The target is the small subunit of acetolactate synthase from Gammaproteobacteria.

Target sequence: MRRILSVLLENESGALSRVIGLFSQRGYNIESLTVAPTDDPTLSRMTIQTVGDEKVLEQIEKQLHKLVDVLRVSELGQGAHVRGKSCW

Starting nanobody, numbered sequentially like the target: QVQLVESGGGLVQAGGSLRLSCAASGSIGSILLMGWYRQAPGKQRELVATIDSEGRTNYADSVKGRFTISRDNAKNTVYLQMNSLKPEDTAVYYCRHEILRGGIVNMYWGQGTQVTVSS

Backbone model:
Amino acid sequence: MRRILSVLLENESGALSRVIGLFSQRGYNIESLTVAPTDDPTLSRMTIQTVGDEKVLEQIEKQLHKLVDVLRVSELGQGAHVRGKSCW
Amino acid sequence: QVQLVESGGGLVQAGGSLRLSCAASGSIGSILLMGWYRQAPGKQRELVATIDSEGRTNYADSVKGRFTISRDNAKNTVYLQMNSLKPEDTAVYYCRHEILRGGIVNMYWGQGTQVTVSS
């Protein structure tokens, strides 16, 4: 099942690498990953499309919150695929 | 677009060493993660080692203390030094890079290099 996570993180080059490393170390799926600026130039929003069941997604969210640069994790369109629509 | 070329595989006796190399070409973006995976016949591909943009490393438990991952940023090349090799290390080893370009993280794989460890 495809899941979409929105991750708010501090805008630092190492932060992206740490998130990517977490997924690789744990074997989490990444179908796509995009990064966009926010209104706050110190913060970036990462959008991660992944495949997994509810237990896998809970593990991903838990591990992401352990990273010092990650401020917030939320799932977009829980239980449904949202195409072309994100924080609209 | 990015091409990954592995080299350094081969046949070696147990207890021996090999050094794998993976050179990336064509990349314009930021390399966020470089890594090595392996796949033995009939098994799933598994992570061996990764190194991130800050030089932080991670290793599978089965290779800790025997394998060392390193990078040469000037050449966009990642290395895997494999020491104290065991027959269970026999597999096709794949290089993987995760690269940020234009706000998108892309995942690239090499074609793989065979490592065979004889007992």
């Amino acid at each position: 099942m495809r899941r979409i996570l929105s991750v708010l993180l501090e805008n630092e080059s190492g932060a992206l690498s740490r998130v990517i490393g977490l997924f690789s170390q744990r074997g989490y799926n990444i179908e796509s990953l995009t990064v966009a600026p926010t209104d706050d130039p110190t913060l970036s929003r990462m959008t991660i499309q992944t495949v997994g069941d509810e237990k896998v997604l809970e593990q991903i969210e838990k591990q992401l919150h352990k990273l010092v640069d990650v401020l917030r994790v939320s799932e977009l369109g829980q239980g449904a695929h949202v195409r072309g629509k994100s924080c609209w | 677009q990015v091409q990954l070329v592995e080299s350094g595989g081969g046949l070696v006796q147990a207890g021996g060493s090999l050094r794998l190399s993976c050179a990336a070409s064509g990349s314009i973006g930021s390399i966020l993660l470089m890594g090595w995976y392996r796949q033995a016949p009939g098994k799933q591909r598994e992570l061996v080692a990764t190194i991130d943009s800050e030089g932080r490393t991670n290793y599978a438990d089965s290779v800790k203390g025997r394998f060392t991952i390193s990078r040469d940023n000037a050449k966009n090349t990642v290395y895997l030094q494999m020491n104290s090799l065991k027959p269970e290390d026999t597999a096709v080893y794949y290089c993987r890079h995760e690269i940020l370009r234009g706000g998108i993280v892309n995942m690239y794989w090499g074609q793989g290099t065979q490592v065979t460890v004889s007992s």

All structures here, and all verdicts on whether a substitution helps or harms binding, are computed rather than measured.

Substituting the binder's Leu33 to Tyr in CDR1 and Leu100 to Phe in CDR3 gives a variant that is inferior by the score. In the parent sequence, Leu33 rests on target Ile20 and Gly21, while Leu100 grazes target Leu16. The two aromatic rings may be too bulky, but the variant has no reliable pose, and neither can be blamed alone.

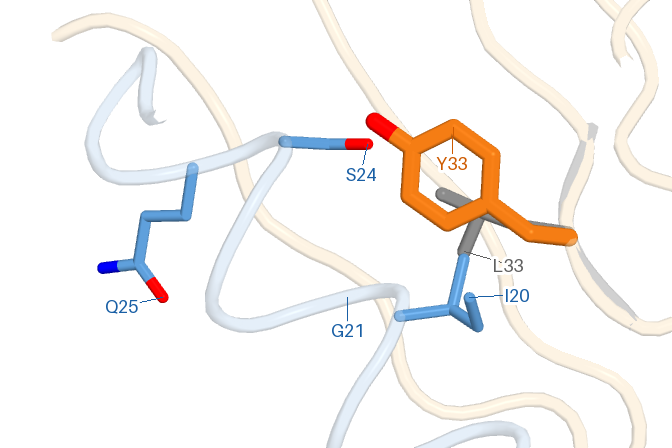
Leu33 to Tyr, overlaid on the parent's pose near target Ile20 and Gly21, with the old side chain gray, the new one orange and target residues blue. In every panel, a dashed line is a polar contact in that particular model; some don't hold up in repeat predictions, and the text doesn't count them.

Ser53 to Gly with Asn58 to Val, both in the binder's CDR2, is inferior by the score. Ser53 hydrogen-bonds to target Ser17, and Asn58 lies against target Gln25. The pair removes two polar side chains facing polar partners, a plausible cost, though the resulting binding mode is uncertain.

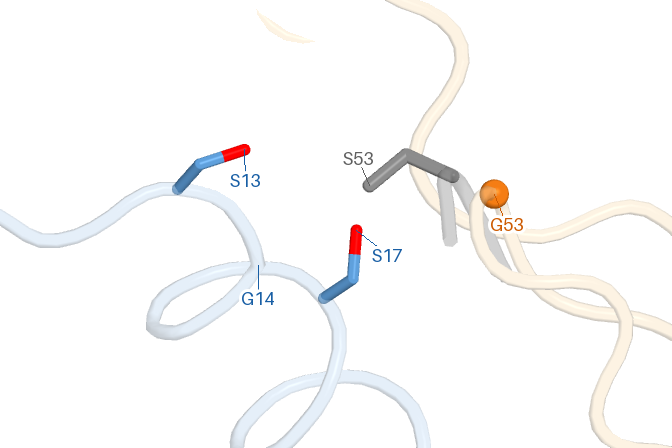
Ser53 to Gly beside target Ser13, Gly14 and Ser17.

Binder Leu32 to Trp, combined with Ser53 to Gly, is far inferior. The parent's Leu32 packs against target Leu16 and Ile20, and its backbone hydrogen-bonds to target Ser17. The variant cannot be placed with confidence; crowding by the indole, loss of the serine hydroxyl, or both could be responsible.

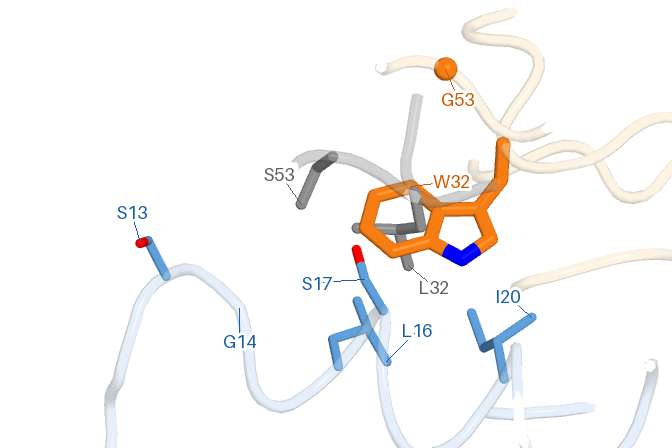
Leu32 to Trp and Ser53 to Gly near target Leu16, Ser17 and Ile20.

Changing binder Asp52 to Leu in CDR2 is superior by the score, and this variant becomes the parent sequence. Aspartate touches only target Ser17, whereas leucine also reaches target Arg18. Binder Leu32 and Ser53 gain contacts with Ser17, although nearby contacts with target Gly14 and Gly21 are lost. Nonpolar packing along the arginine side chain seems more useful here than a carboxylate that forms no salt bridge.

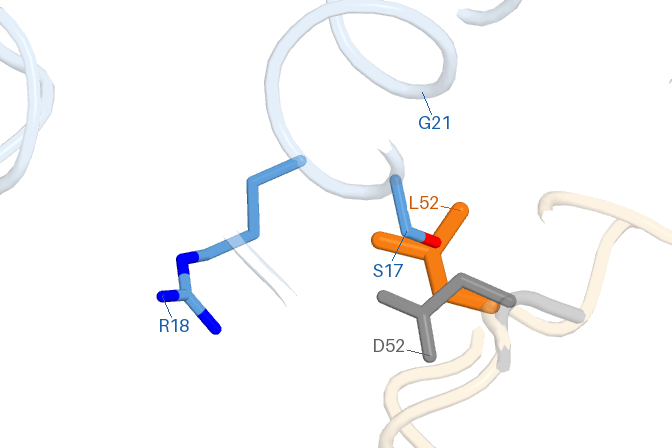
Asp52 to Leu beside target Ser17 and Arg18.

The score rates binder Leu100 to Met far inferior. Leucine only brushes target Leu16 and Val35, and the methionine variant yields no dependable pose. Such light contacts do not explain so large a drop.

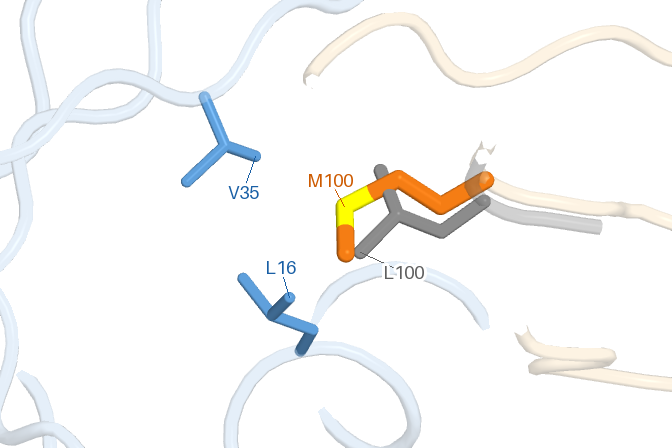
Leu100 to Met near target Leu16 and Val35.

With binder Leu33 changed to Pro, the variant is far inferior. Leucine packs against target Ile20, but the proline variant's placement is uncertain. Proline lacks a backbone NH and restricts the chain, so it may distort CDR1.

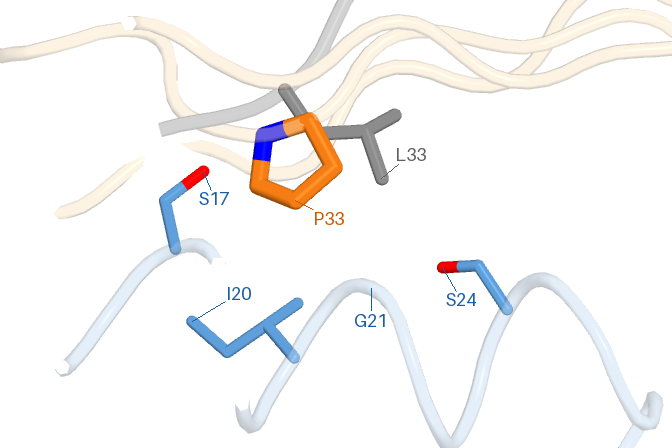
Leu33 to Pro near target Ile20 and Gly21.

Pairing the binder's Leu32 to Trp with Ile104 to Trp in CDR3 is far inferior by the score. Leu32 sits against target Leu16 and Ser17, while Ile104 has only marginal contact with target Leu33 and Thr34. No trustworthy pose emerges. Both variants carrying Trp32 fare badly, but each includes a second substitution.

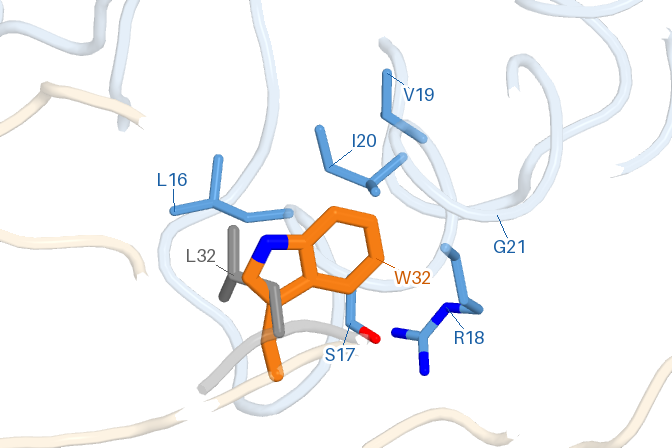
Leu32 to Trp, overlaid on the parent's pose near target Leu16, Ser17 and Ile20.

Binder Glu54 to Tyr, in CDR2, proves far inferior. The glutamate lies along target Arg18 and forms a salt bridge with it. The variant is not confidently placed, but a neutral tyrosine cannot supply that charge pairing, which probably accounts for the loss.

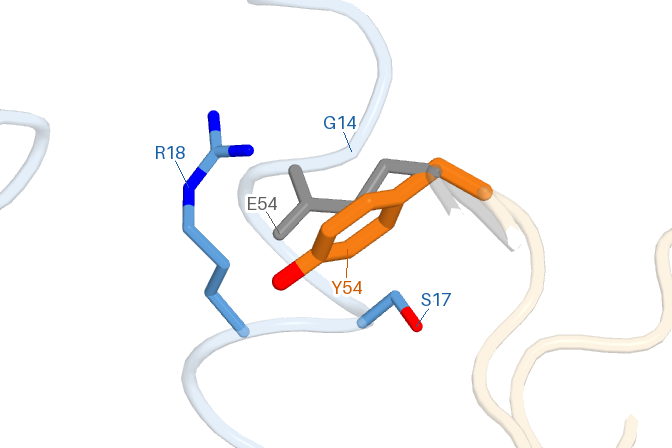
Glu54 to Tyr near target Gly14 and Arg18.

A variant with binder Ser53 to His and Glu54 to Asp is far inferior by the score. The parent's Ser53 hydrogen-bonds to target Ser17 through both side chain and backbone, and Glu54 pairs with target Arg18. Histidine adds bulk and aspartate shortens the acid's reach; without a credible pose or separate variants, the cause stays open.

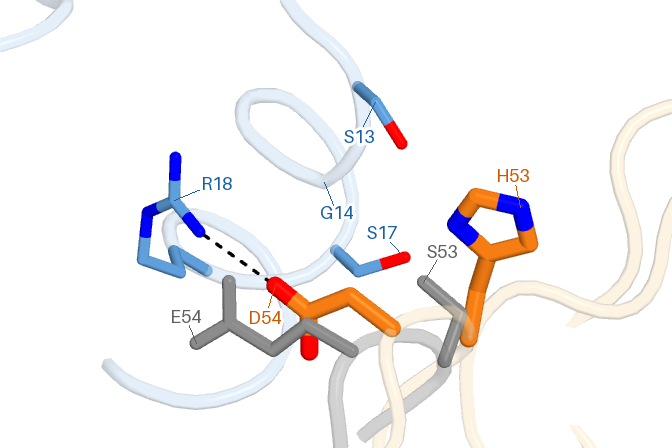
Ser53 to His and Glu54 to Asp near target Ser17 and Arg18.

On its own, binder Leu32 to His is far inferior. It puts a polar ring where leucine meets target Leu16 and Ser17, and the model finds no convincing arrangement. Together with the tryptophan variants, this suggests that the site prefers an aliphatic side chain of modest size.

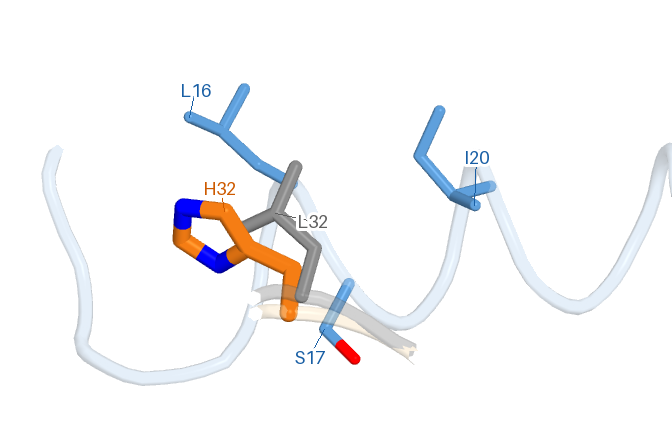
Leu32 to His, overlaid on the parent's pose near target Leu16, Ser17 and Ile20.

Binder Leu33 to Val is about level with the parent sequence by the score, and is not carried forward. Valine keeps leucine's contact with target Ile20, so a shorter aliphatic side chain appears sufficient.

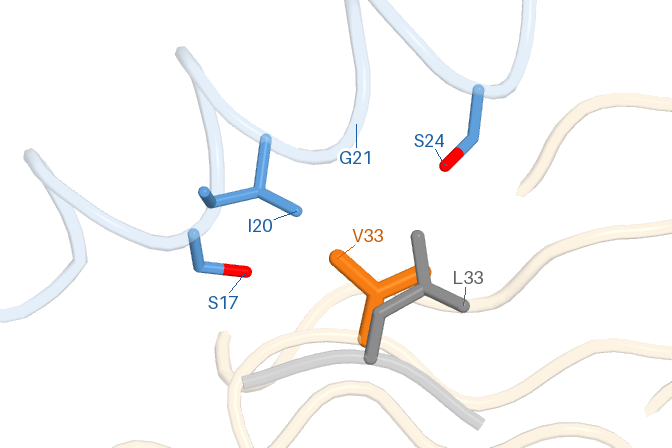
Leu33 to Val beside target Ile20.

Substituting binder Gly103 to His in CDR3 gives an inferior variant. Both residues make a backbone-to-backbone hydrogen bond with Val35 on a target strand, so the contacts do not explain the decline. The loop may favor a backbone shape that glycine adopts more easily.

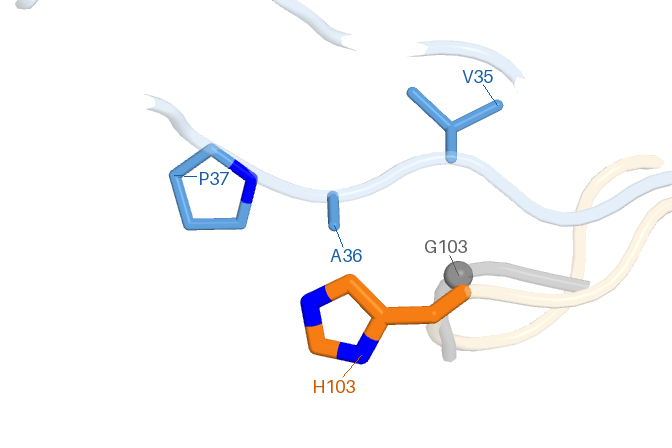
Gly103 to His near target Val35, Ala36 and Pro37.

Reverting binder Leu52 to Asp while changing Glu54 to Asp is far inferior by the score. Asp54 keeps the salt bridge to target Arg18, but neither aspartate packs against that arginine as its predecessor does. Binder Leu32 and Ser53 also each lose a contact with target Ser17. Charge pairing alone seems insufficient, though the two substitutions' shares cannot be separated.

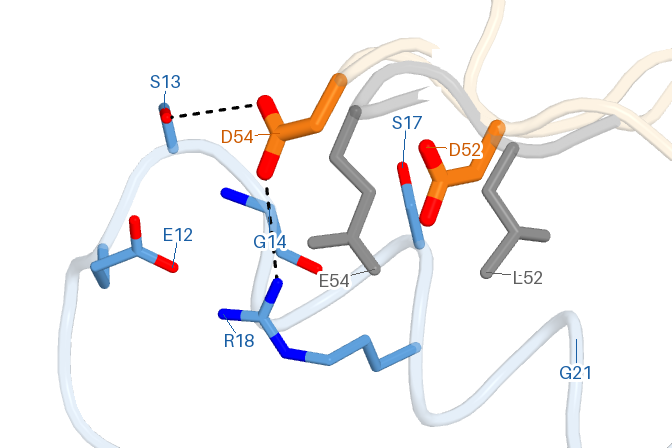
Leu52 to Asp and Glu54 to Asp near target Ser17 and Arg18.

Binder Asn58 to Tyr is superior by the score and enters the parent sequence. In the current parent, asparagine both touches and hydrogen-bonds to target Gln25; tyrosine keeps only the packing. Elsewhere, binder Leu100 settles against target Val35. A broad ring against the glutamine may be worth more than the lost hydrogen bond.

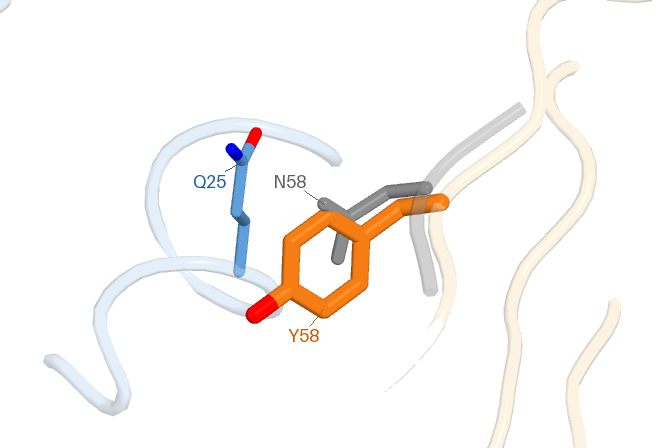
Asn58 to Tyr beside target Gln25.

Changing binder Leu100 to Tyr is far inferior. Leucine contacts target Val35, and tyrosine contacts both Val35 and target Leu16, so the loss is not a matter of missing contacts. Given the methionine result, this site may depend on leucine's branched shape more than on reach.

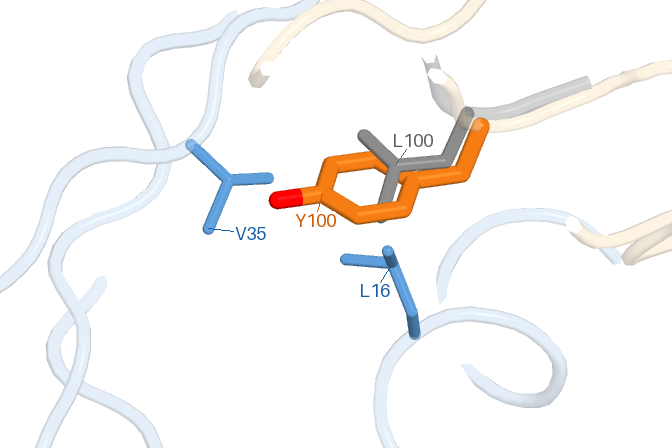
Leu100 to Tyr beside target Leu16 and Val35.

Binder Glu54 to Tyr, now in the parent carrying Tyr58, is again far inferior by the score. The tyrosine lies against target Gly14, giving up both the packing and the salt bridge with target Arg18, and binder Leu100 slips off target Val35. This supports the inference that position 54 needs to engage the arginine.

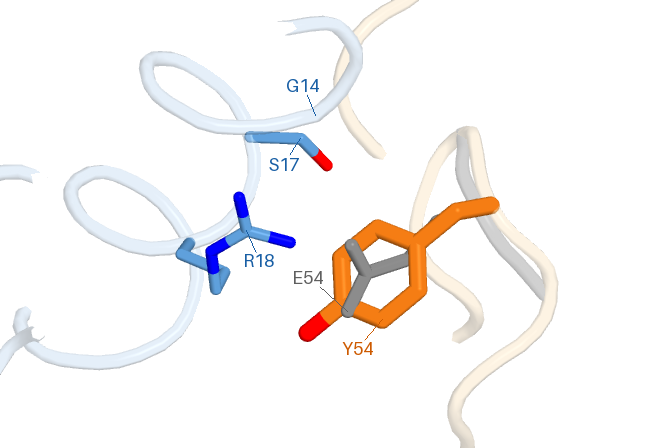
Glu54 to Tyr beside target Gly14 and Arg18.

The score finds binder Ser53 to Pro inferior. Proline still touches target Ser17 but, lacking a hydroxyl and a backbone NH, loses both of serine's hydrogen bonds to it. Binder Glu54 also stops packing against target Arg18. Hydrogen bonding therefore appears important at position 53.

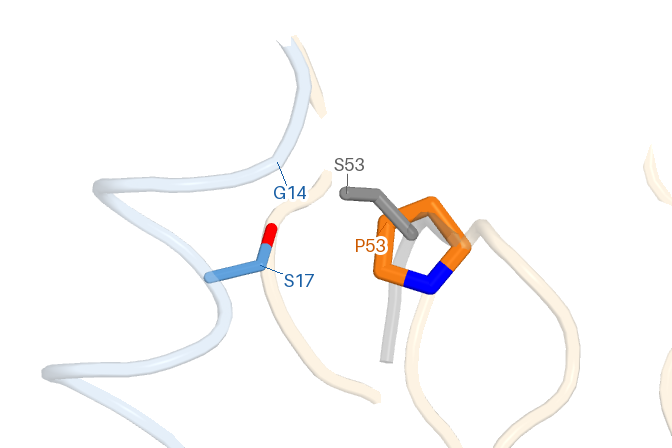
Ser53 to Pro beside target Gly14 and Ser17.

Binder Ser53 to Asn, together with Glu98 to Tyr in CDR3, is superior by the score, and both join the parent sequence. Asn53 keeps the hydrogen bonds to target Ser17 and adds bonds to the side chain and backbone of target Ser13. Tyr98 stays against target Ile20 but gives up glutamate's hydrogen bond to target Ser24. Binder Leu100 gains target Leu16, while binder Leu52 loses target Ser17. The wider polar network and the ring against isoleucine are both plausible contributors, but neither is isolated.

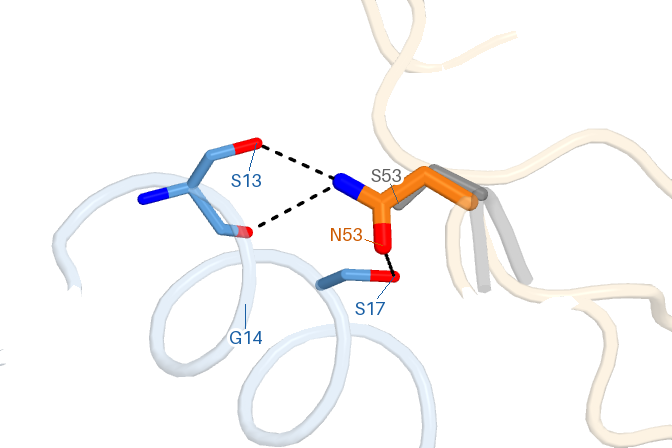
Ser53 to Asn beside target Ser13, Gly14 and Ser17.

Binder Tyr98 to Asp is inferior by the score. Aspartate still touches target Ile20, and binder Val105 gains contact there, but binder Asn53 loses its bond to the side chain of target Ser13 and binder Leu100 leaves target Leu16. A short, charged side chain probably covers the isoleucine less well than an aromatic ring.

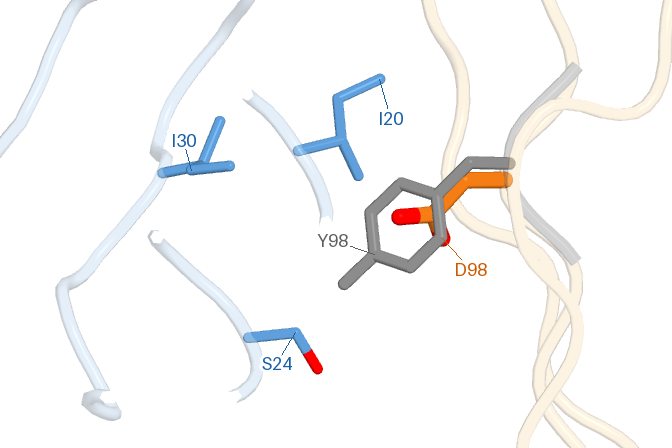
Tyr98 to Asp near target Ile20, Ser24 and Ile30.

The best design overall carries Asp52 to Leu, Ser53 to Asn, Asn58 to Tyr and Glu98 to Tyr. It is far superior to the starting nanobody by the score, and its interface is predicted with confidence.

Its sequence is: QVQLVESGGGLVQAGGSLRLSCAASGSIGSILLMGWYRQAPGKQRELVATILNEGRTYYADSVKGRFTISRDNAKNTVYLQMNSLKPEDTAVYYCRHYILRGGIVNMYWGQGTQVTVSS

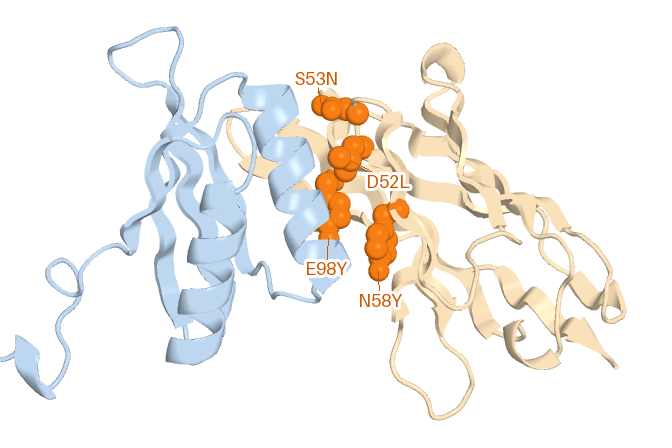
The final complex, with the target pale blue, the binder pale orange and side chains that differ from the start as orange spheres.

The predictions favor a binder that covers the target's helical Leu16 and Ile20 with largely nonpolar side chains: leucine at binder positions 32 and 100, leucine or valine at 33, and tyrosine rather than aspartate at 98. CDR2 does best with Leu52 along target Arg18, Glu54 salt-bridged to that arginine, a small hydrogen-bonding residue such as Asn53 facing target Ser13 and Ser17, and Tyr58 against target Gln25.

In the model, CDR3 also grips a target strand, with backbone hydrogen bonds from binder Gly103 to target Val35 and from binder Val105 to target Leu33. Binder Met107 rests on target Ile30, and framework Leu47 on target Ser24, though substitutions at 47, 105 and 107 are untested.

The predictions disfavor rings at binder position 32, proline at 33 or 53, loss of the acid at 54, histidine at 103, and even a conservative replacement such as methionine at 100.